# Shaping a minibinder against Enhancer of rudimentary homolog

Enhancer of rudimentary homolog is a small, highly conserved eukaryotic protein. The site considered here lies mostly on its beta strands, where aliphatic side chains and tyrosines sit among polar and charged residues.

Target sequence: MSHTILLVQPTKRPEGRTYADYESVNECMEGVCKMYEEHLKRMNPNSPSITYDISQLFDFVDDLADLSCLVYRADTQTYQPYNKDWIKEKIYVLLRRQAQQAGK

Starting binder, 80 residues: LREKLEGAKKSFEAARAFFPEPSQVKPLLKVARIIAREILKDLSDDDIKEVWREFKRWQFENYGIVEPESPEELVRFIRQ

In silico complex, binder last:
Amino acid sequence: MSHTILLVQPTKRPEGRTYADYESVNECMEGVCKMYEEHLKRMNPNSPSITYDISQLFDFVDDLADLSCLVYRADTQTYQPYNKDWIKEKIYVLLRRQAQQAGK
Amino acid sequence: LREKLEGAKKSFEAARAFFPEPSQVKPLLKVARIIAREILKDLSDDDIKEVWREFKRWQFENYGIVEPESPEELVRFIRQ
Repeated sequence: MSHTILLVQPTKRPEGRTYADYESVNECMEGVCKMYEEHLKRMNPNSPSITYDISQLFDFVDDLADLSCLVYRADTQTYQPYNKDWIKEKIYVLLRRQAQQAGK
Repeated sequence: LREKLEGAKKSFEAARAFFPEPSQVKPLLKVARIIAREILKDLSDDDIKEVWREFKRWQFENYGIVEPESPEELVRFIRQ
């Protein structure tokens, strides 16, 4: 488990830069998915359920002005920075695994 | 202690790259507390205070940051 700090800039306005922390990389990636899901709920408040294709999630991520994270590495006792592309890759792996487990 | 201090410094620089402007010092320092909590949590209270004092001195010397949190406040944050 690697403590992870997500760094978010939603728009080009620098004062909108914010953060959230998570107990693991996977929880952080789930957090990014939840950001998109909350966005969908705001855009579609009358919809009873949320469904989306991964390409729609990645378009949302690409529309963020900046997204990165800091992942704690116990061997070096430092937080290592990772960029938006790395985050997208980890989200893909997470969601693929979840779909495989649901299919059994 | 020096290995943990160097880890905190490096991690702070990574966070500062995302919060570089003077108007962003508040979220930067909140992230710095979170970083310090994880890096220092296994140390004694006295060792935490020592590293924290050096970390804050380093922040001032390198970046002019003057918004101190007392070492006792950091220990309380780590232990909660």

All structures and binding outcomes here are computed predictions, not measurements. Each step makes swaps in the best binder so far, called the parent sequence, and is judged against it. Swaps are carried forward only where stated.

## Helix 1 and helix 2 against the strands

Step 1. What happens with p.Phe18Lys in helix 1, plus p.Pro27Gln and p.Lys30Glu in helix 2?

Result: Predicted affinity decreases sharply. Binder Phe18 rests against target Leu7, Val8, Gln9, Arg17 and Asp66, whereas lysine lies along Leu7 and Ser68, with a backbone hydrogen bond to Arg17. Binder Gln27, like the proline, only grazes the target, and Glu30 adds a hydrogen bond to target Tyr19. Binder Phe19 also loses target Thr18 and Tyr19. Lost aromatic packing is a plausible cause, though no swap is isolated.

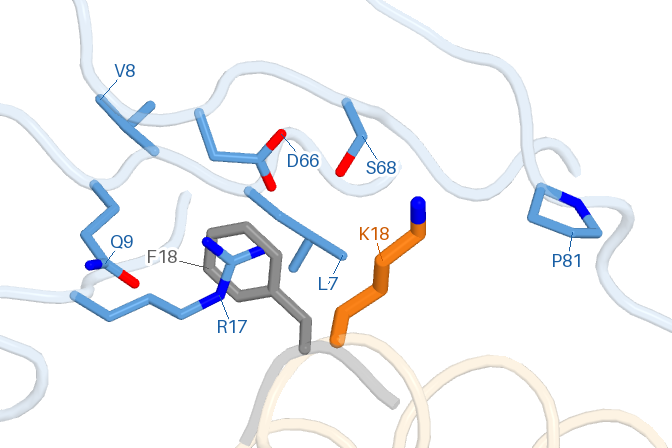
The p.Phe18Lys swap, with the old side chain gray, the new one orange, and target residues including Leu7, Arg17 and Ser68 blue. Dashes in these pictures mark polar contacts in a single prediction; some don't hold up in repeat predictions, and the text doesn't count them.

Step 2. How does the binder fare with p.Ala15Leu in helix 1 and p.Glu38Asp in helix 2?

Result: It is far less likely to bind, by the model. In the parent sequence, Ala15 just reaches target Leu70, and Glu38 lies against target His3, Tyr72 and Tyr79. Leucine may crowd the interface and aspartate may fall short, but the variant cannot be placed reliably enough to tell.

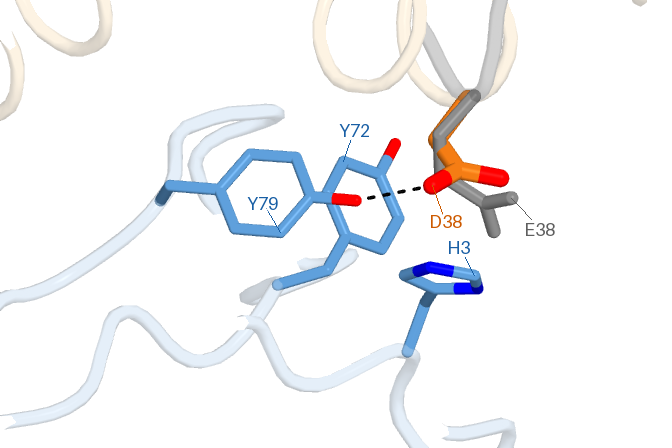
The site of p.Glu38Asp, with target His3, Tyr72 and Tyr79.

Step 3. What follows from p.Ser11Val in helix 1 and p.Gln24Glu in helix 2?

Result: The pair is predicted to destabilize the complex greatly, and no dependable bound structure emerges. Binder Ser11 hydrogen-bonds to the backbone of target Tyr79, and binder Gln24 to target Arg17 and the Pro14 backbone. Neither valine nor a charged glutamate has a side-chain hydrogen-bond donor, which may matter at either site.

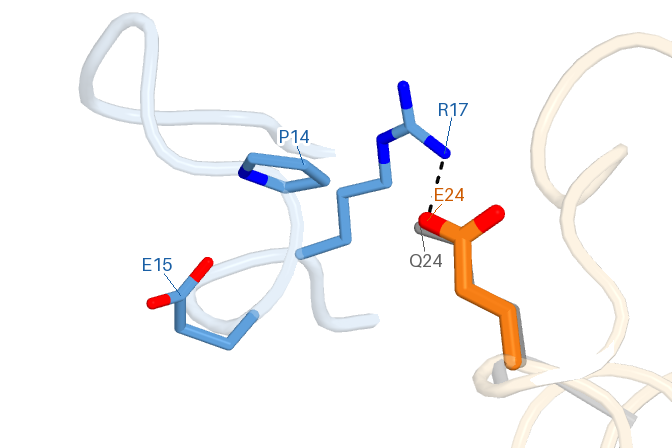
The site of p.Gln24Glu, with target Pro14, Glu15 and Arg17.

Step 4. What does p.Phe18Lys do alongside the loop swap p.Ser70Asp?

Result: Predicted affinity decreases. Lysine again exchanges the ring's broad packing for target Leu7 and Ser68, and binder Phe19 again loses target Thr18 and Tyr19. Binder position 70 makes no lasting contact in either form, so the lysine is the likelier cause.

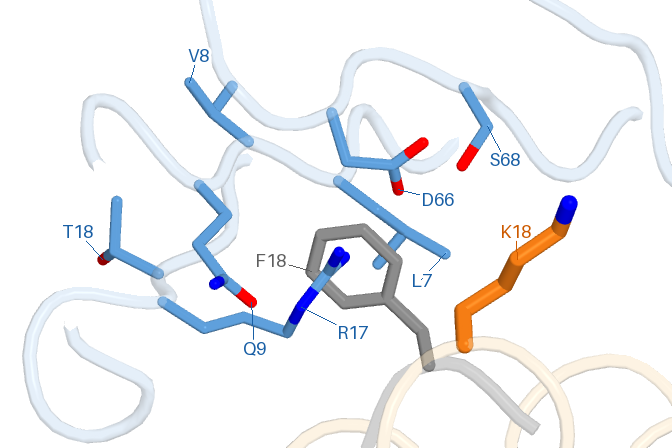
The p.Phe18Lys swap among target Leu7, Val8, Arg17 and Ser68.

Step 5. What is the effect of p.Pro27Asn in helix 2 with p.Pro68Glu in a loop?

Result: These swaps are predicted to improve binding, and both enter the parent sequence. Where binder Pro27 only brushes target Tyr19, asparagine settles against that ring and hydrogen-bonds to the backbone of target Arg17. A short amide is well suited to pairing with exposed backbone. Binder position 68 stays clear of the target, though an indirect contribution is possible.

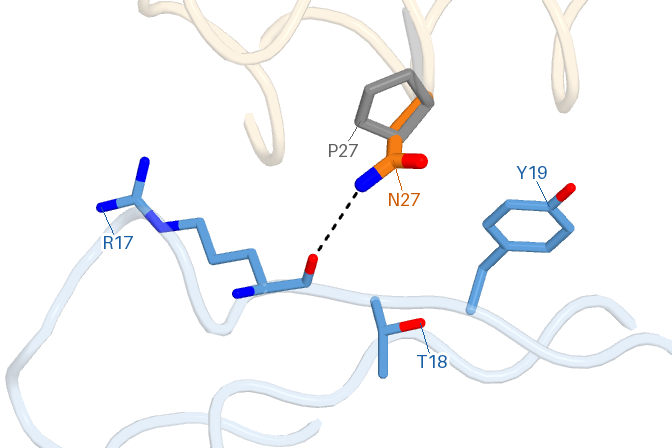
The p.Pro27Asn swap beside target Arg17, Thr18 and Tyr19.

## Around target Arg17 and Tyr19

Step 6. How do p.Phe18Lys and p.Asn27Glu act together?

Result: They are predicted to impair binding severely, leaving the binder's placement uncertain. The swaps remove both the ring that covers target Leu7 and the amide that bonds to the target Arg17 backbone. Charged replacements probably serve these roles poorly.

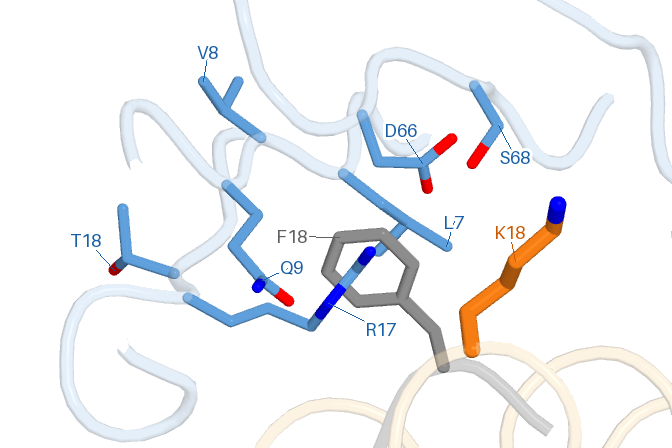
The site of p.Phe18Lys, with target Leu7, Val8, Arg17 and Asp66.

Step 7. What comes of p.Gln24Arg and p.Arg37Thr, both in helix 2?

Result: Predicted affinity decreases greatly. Binder Arg24 hydrogen-bonds to the backbone of target Glu15 and Arg17, in place of glutamine's bond to Pro14. Binder Thr37 gives up the salt bridge to target Asp21, while binder Glu21 gains one to target Arg17. With both gains and losses, the contacts do not explain so large a drop.

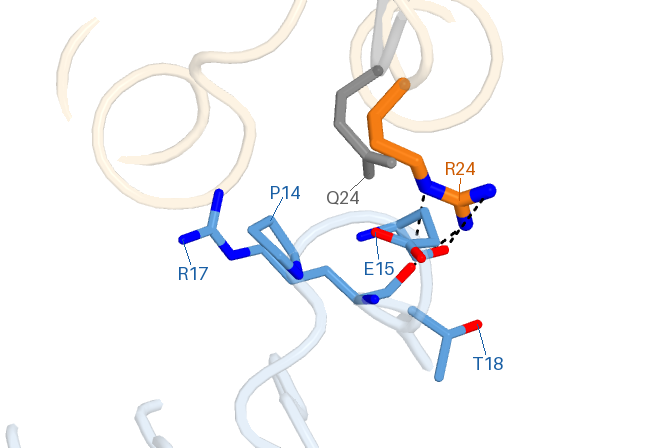
The p.Gln24Arg swap near target Pro14, Glu15 and Arg17.

Step 8. What if the binder takes p.Glu21Ala in the loop after helix 1 and p.Val31Arg in helix 2?

Result: By the model, it becomes much less likely to bind, and it finds no well-defined position. Binder Glu21 only skims target Arg17, but Val31 nestles against target Ile5 and Tyr19. A long, charged arginine probably fits that hydrophobic spot badly.

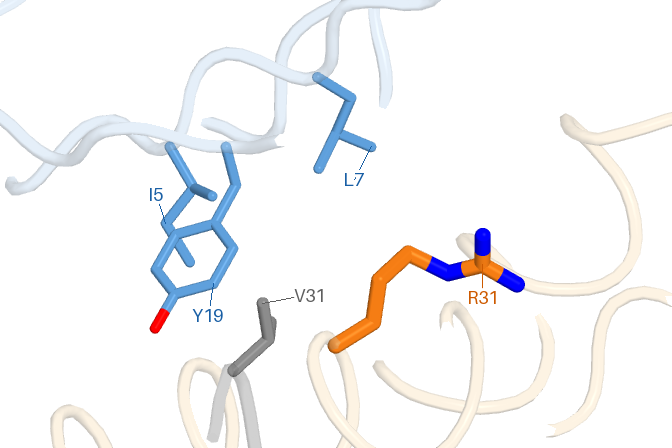
The site of p.Val31Arg, with target Ile5, Leu7 and Tyr19.

Step 9. How does the complex respond to p.Phe18Met with p.Glu38Val?

Result: The pair is predicted to destabilize it strongly. Binder Met18 keeps target Leu7 but shifts from Val8, Gln9 and Asp66 toward Ser68, Leu70 and Pro81. Binder Val38 retains glutamate's partners. Elsewhere, binder Phe19 loses target Thr18 and Tyr19, and binder Arg37 loses its salt bridge. Being hydrophobic may not be enough at position 18, where a flat ring could matter too.

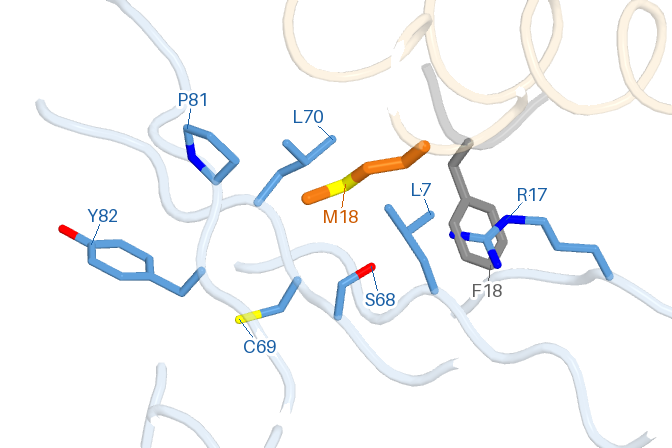
The p.Phe18Met swap among target Leu7, Ser68, Leu70 and Pro81.

Step 10. What about p.Phe18His with its loop neighbour p.Phe19Met?

Result: A large decrease in predicted affinity follows. Binder His18 hydrogen-bonds to target Asp66 and Ser68 but lacks phenylalanine's contact with Val8 and Gln9. Binder Phe19 spans target Leu7, Arg17, Thr18 and Tyr19, whereas methionine merely grazes Leu7 and Arg17. The new polar bonds apparently cannot repay the lost packing.

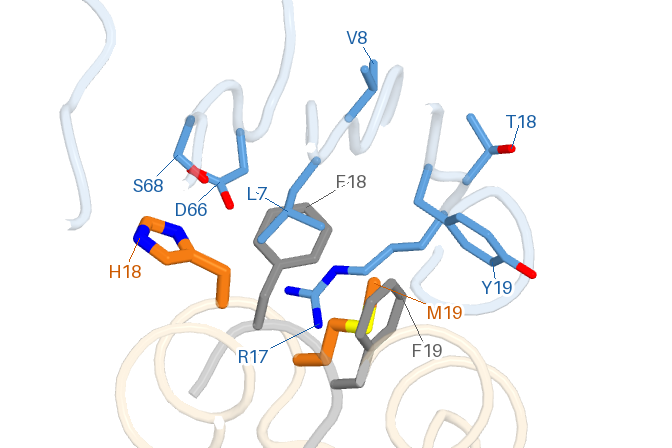
The p.Phe18His and p.Phe19Met swaps, with target Leu7, Arg17, Tyr19, Asp66 and Ser68.

Step 11. What do p.Arg16Tyr in helix 1 and p.Gln24His in helix 2 bring?

Result: Predicted affinity increases, and both swaps are carried forward. Binder His24 preserves glutamine's hydrogen bond to the target Pro14 backbone and adds packing against Pro14 and Arg17. Binder position 16 has no persistent contact before or after, and binder Phe18 loses target Gln9. A compact ring that both bonds and packs may explain the gain, although histidine is not tested alone.

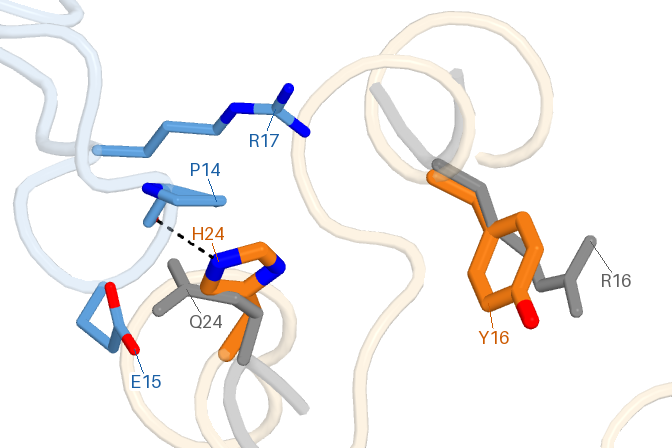
The p.Gln24His and p.Arg16Tyr swaps, with target Pro14, Glu15 and Arg17.

## The target Tyr79 flank and the Leu7 patch

Step 12. Where do p.Lys4Arg in helix 1 and p.Glu38Phe in helix 2 lead?

Result: They are predicted to impair binding. Binder Arg4 meets target Gln77 just as lysine does. Binder Phe38 keeps target His3 and Tyr79 but loses Tyr72. Binder Ile39 gains target Tyr79, while binder Lys10 and Ile34 lose target Thr78 and Ile5, respectively, suggesting that the helices sit a little differently.

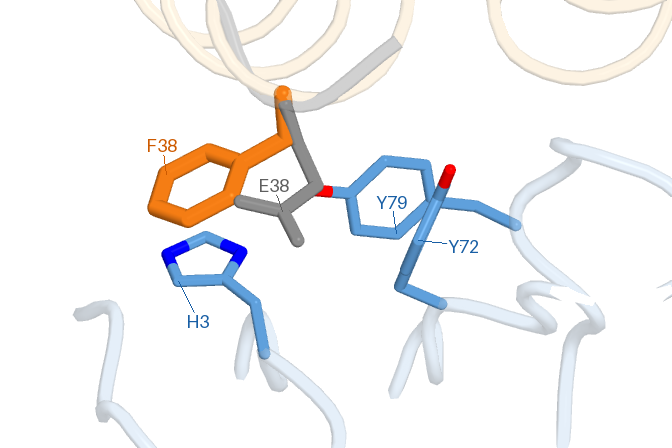
The p.Glu38Phe swap beside target His3, Tyr72 and Tyr79.

Step 13. What happens when p.Phe18Met is paired with p.Glu21Ser?

Result: The variant is far less likely to bind, by the model. Binder position 21 only brushes target Pro14 either way. Binder Met18 again leaves target Val8 and Asp66 for Ser68, Leu70 and Pro81. Binder Phe19 loses target Thr18, and binder Ile34 loses target Ile5 and Asp21, so the ring at position 18 may help seat other residues.

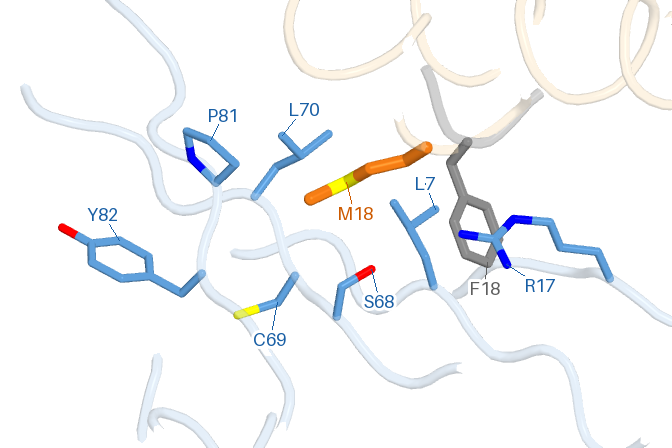
The p.Phe18Met swap, with target Leu7, Arg17, Leu70 and Pro81.

Step 14. How does p.Phe18Lys combine with p.Phe19Tyr?

Result: Predicted affinity decreases steeply, and the bound arrangement is too uncertain to read. In the parent sequence, both phenylalanines press on target Leu7 and Arg17. Adding a charge and a hydroxyl may make this pair too polar for its surroundings.

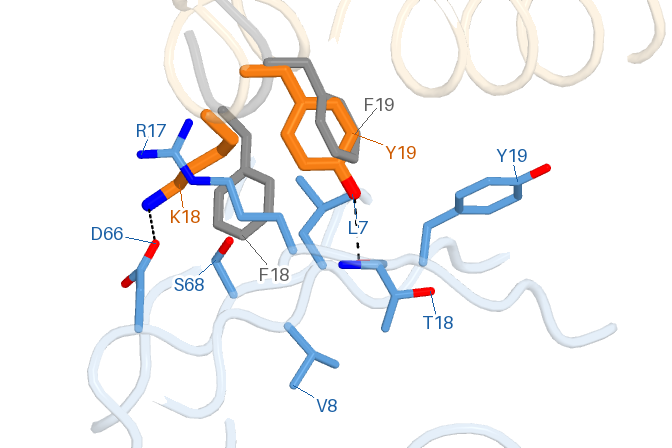
The sites of p.Phe18Lys and p.Phe19Tyr, with target Leu7, Arg17, Thr18 and Tyr19.

Step 15. What do p.Lys10Pro, p.Ala15Phe and p.Phe18Tyr do in helix 1?

Result: The set is predicted to destabilize the complex severely, and its new contacts cannot be assigned. Proline may disrupt the helix where binder Lys10 meets target Thr78. Phenylalanine adds bulk near target Leu70, and tyrosine puts a hydroxyl on the ring beside target Leu7 and Val8. Any of these could contribute.

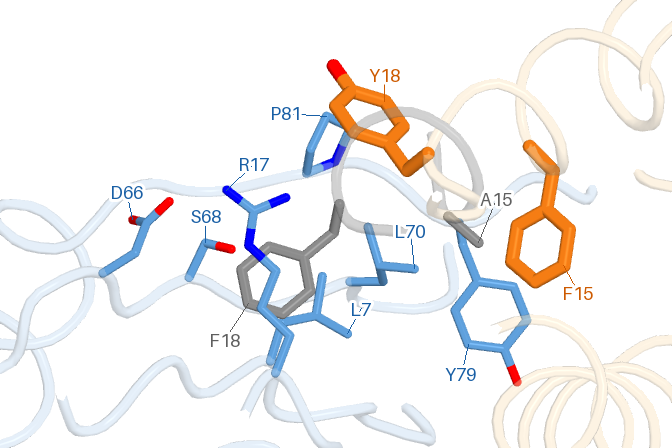
The p.Phe18Tyr and p.Ala15Phe swaps overlaid on the parent sequence's pose, with target Leu7, Asp66, Leu70 and Tyr79.

## Along target Tyr19 and Asp21

Step 16. What follows from p.Ala14Arg in helix 1, with p.Ile34Leu and p.Arg37Ala in helix 2?

Result: The swaps are predicted to stabilize the complex, and all join the parent sequence. Binder Ala14 hardly reaches target Leu70, whereas the longer arginine hydrogen-bonds to the target Tyr79 backbone and lies against Pro81. Binder Leu34 keeps target Tyr19 and Asp21 but not Ile5, and Ala37 drops the salt bridge to target Asp21. That bridge therefore seems dispensable. Arg14 is a plausible source of the gain, but the swaps are not separated.

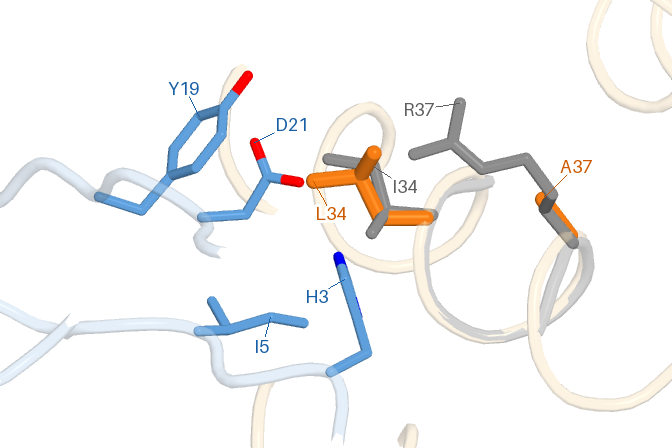
The p.Ile34Leu and p.Arg37Ala swaps, with target His3, Ile5, Tyr19 and Asp21.

Step 17. How does the binder fare with p.Pro20Asp in the loop after helix 1 and p.Leu34Tyr?

Result: Its predicted affinity decreases sharply. Binder Asp20 forms a salt bridge with target Arg17, which proline only skims. Binder Tyr34 keeps leucine's partners, reaches target His3 and hydrogen-bonds to target Asp21. These added contacts do not explain the loss, though removing proline might loosen the loop.

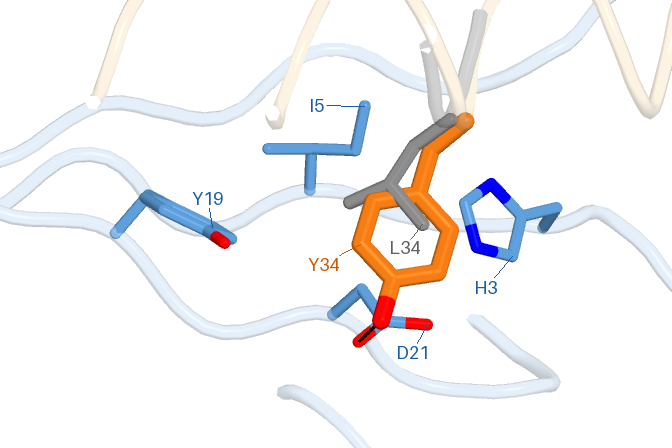
The p.Leu34Tyr swap beside target His3, Tyr19 and Asp21.

Step 18. What is the combined effect of p.Ala15Thr, p.Asn27Phe and p.Glu38Gln?

Result: They are predicted to impair binding greatly. Binder Phe27 spreads over target Leu7, Arg17, Thr18 and Tyr19 but lacks asparagine's hydrogen bond. Binder Phe18 leaves target Leu7 and Val8 for Pro81 and Tyr82, perhaps displaced by the new ring. Binder Gln38 loses target Tyr72, and Thr15, like alanine, just brushes target Leu70.

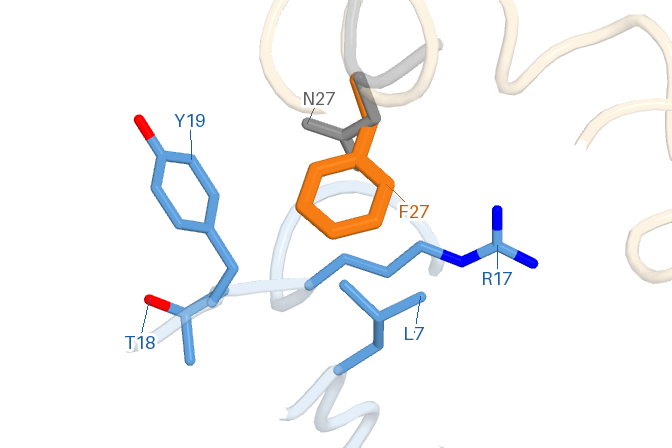
The p.Asn27Phe swap, with the earlier binder overlaid on the new pose beside target Leu7, Arg17, Thr18 and Tyr19.

## The whole interface

The best design comes from step 16, with predicted affinity far above that of the start. It carries p.Ala14Arg, p.Arg16Tyr, p.Gln24His, p.Pro27Asn, p.Ile34Leu, p.Arg37Ala and p.Pro68Glu, and its interface is modelled with confidence.

Final binder: LREKLEGAKKSFERAYAFFPEPSHVKNLLKVARLIAAEILKDLSDDDIKEVWREFKRWQFENYGIVEEESPEELVRFIRQ

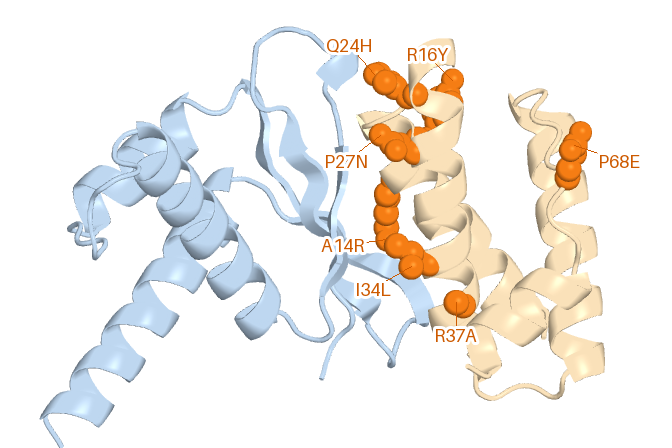
The final complex, with the target pale blue, the binder pale orange, and side chains that differ from the start as orange spheres.

Because swaps always come in groups, preferences at single positions are inferences. The predictions favor phenylalanines at binder positions 18 and 19, covering target Leu7 and Arg17, and aliphatic residues at binder positions 31, 34, 35 and 39, facing target Ile5, Tyr19, Tyr72 and Tyr79.

Around this core, they favor side chains that hydrogen-bond to the target backbone: binder Ser11 and Arg14 to target Tyr79, His24 to target Pro14, and Asn27 to target Arg17. They also favor keeping the binder's small Ala15, its loop Pro20 and its Glu38, while the salt bridge from position 37 appears optional.

The predictions argue against replacing either central phenylalanine, placing a charge at binder position 31, or adding a bulky ring at position 27. Extra contacts alone are no assurance that predicted affinity increases.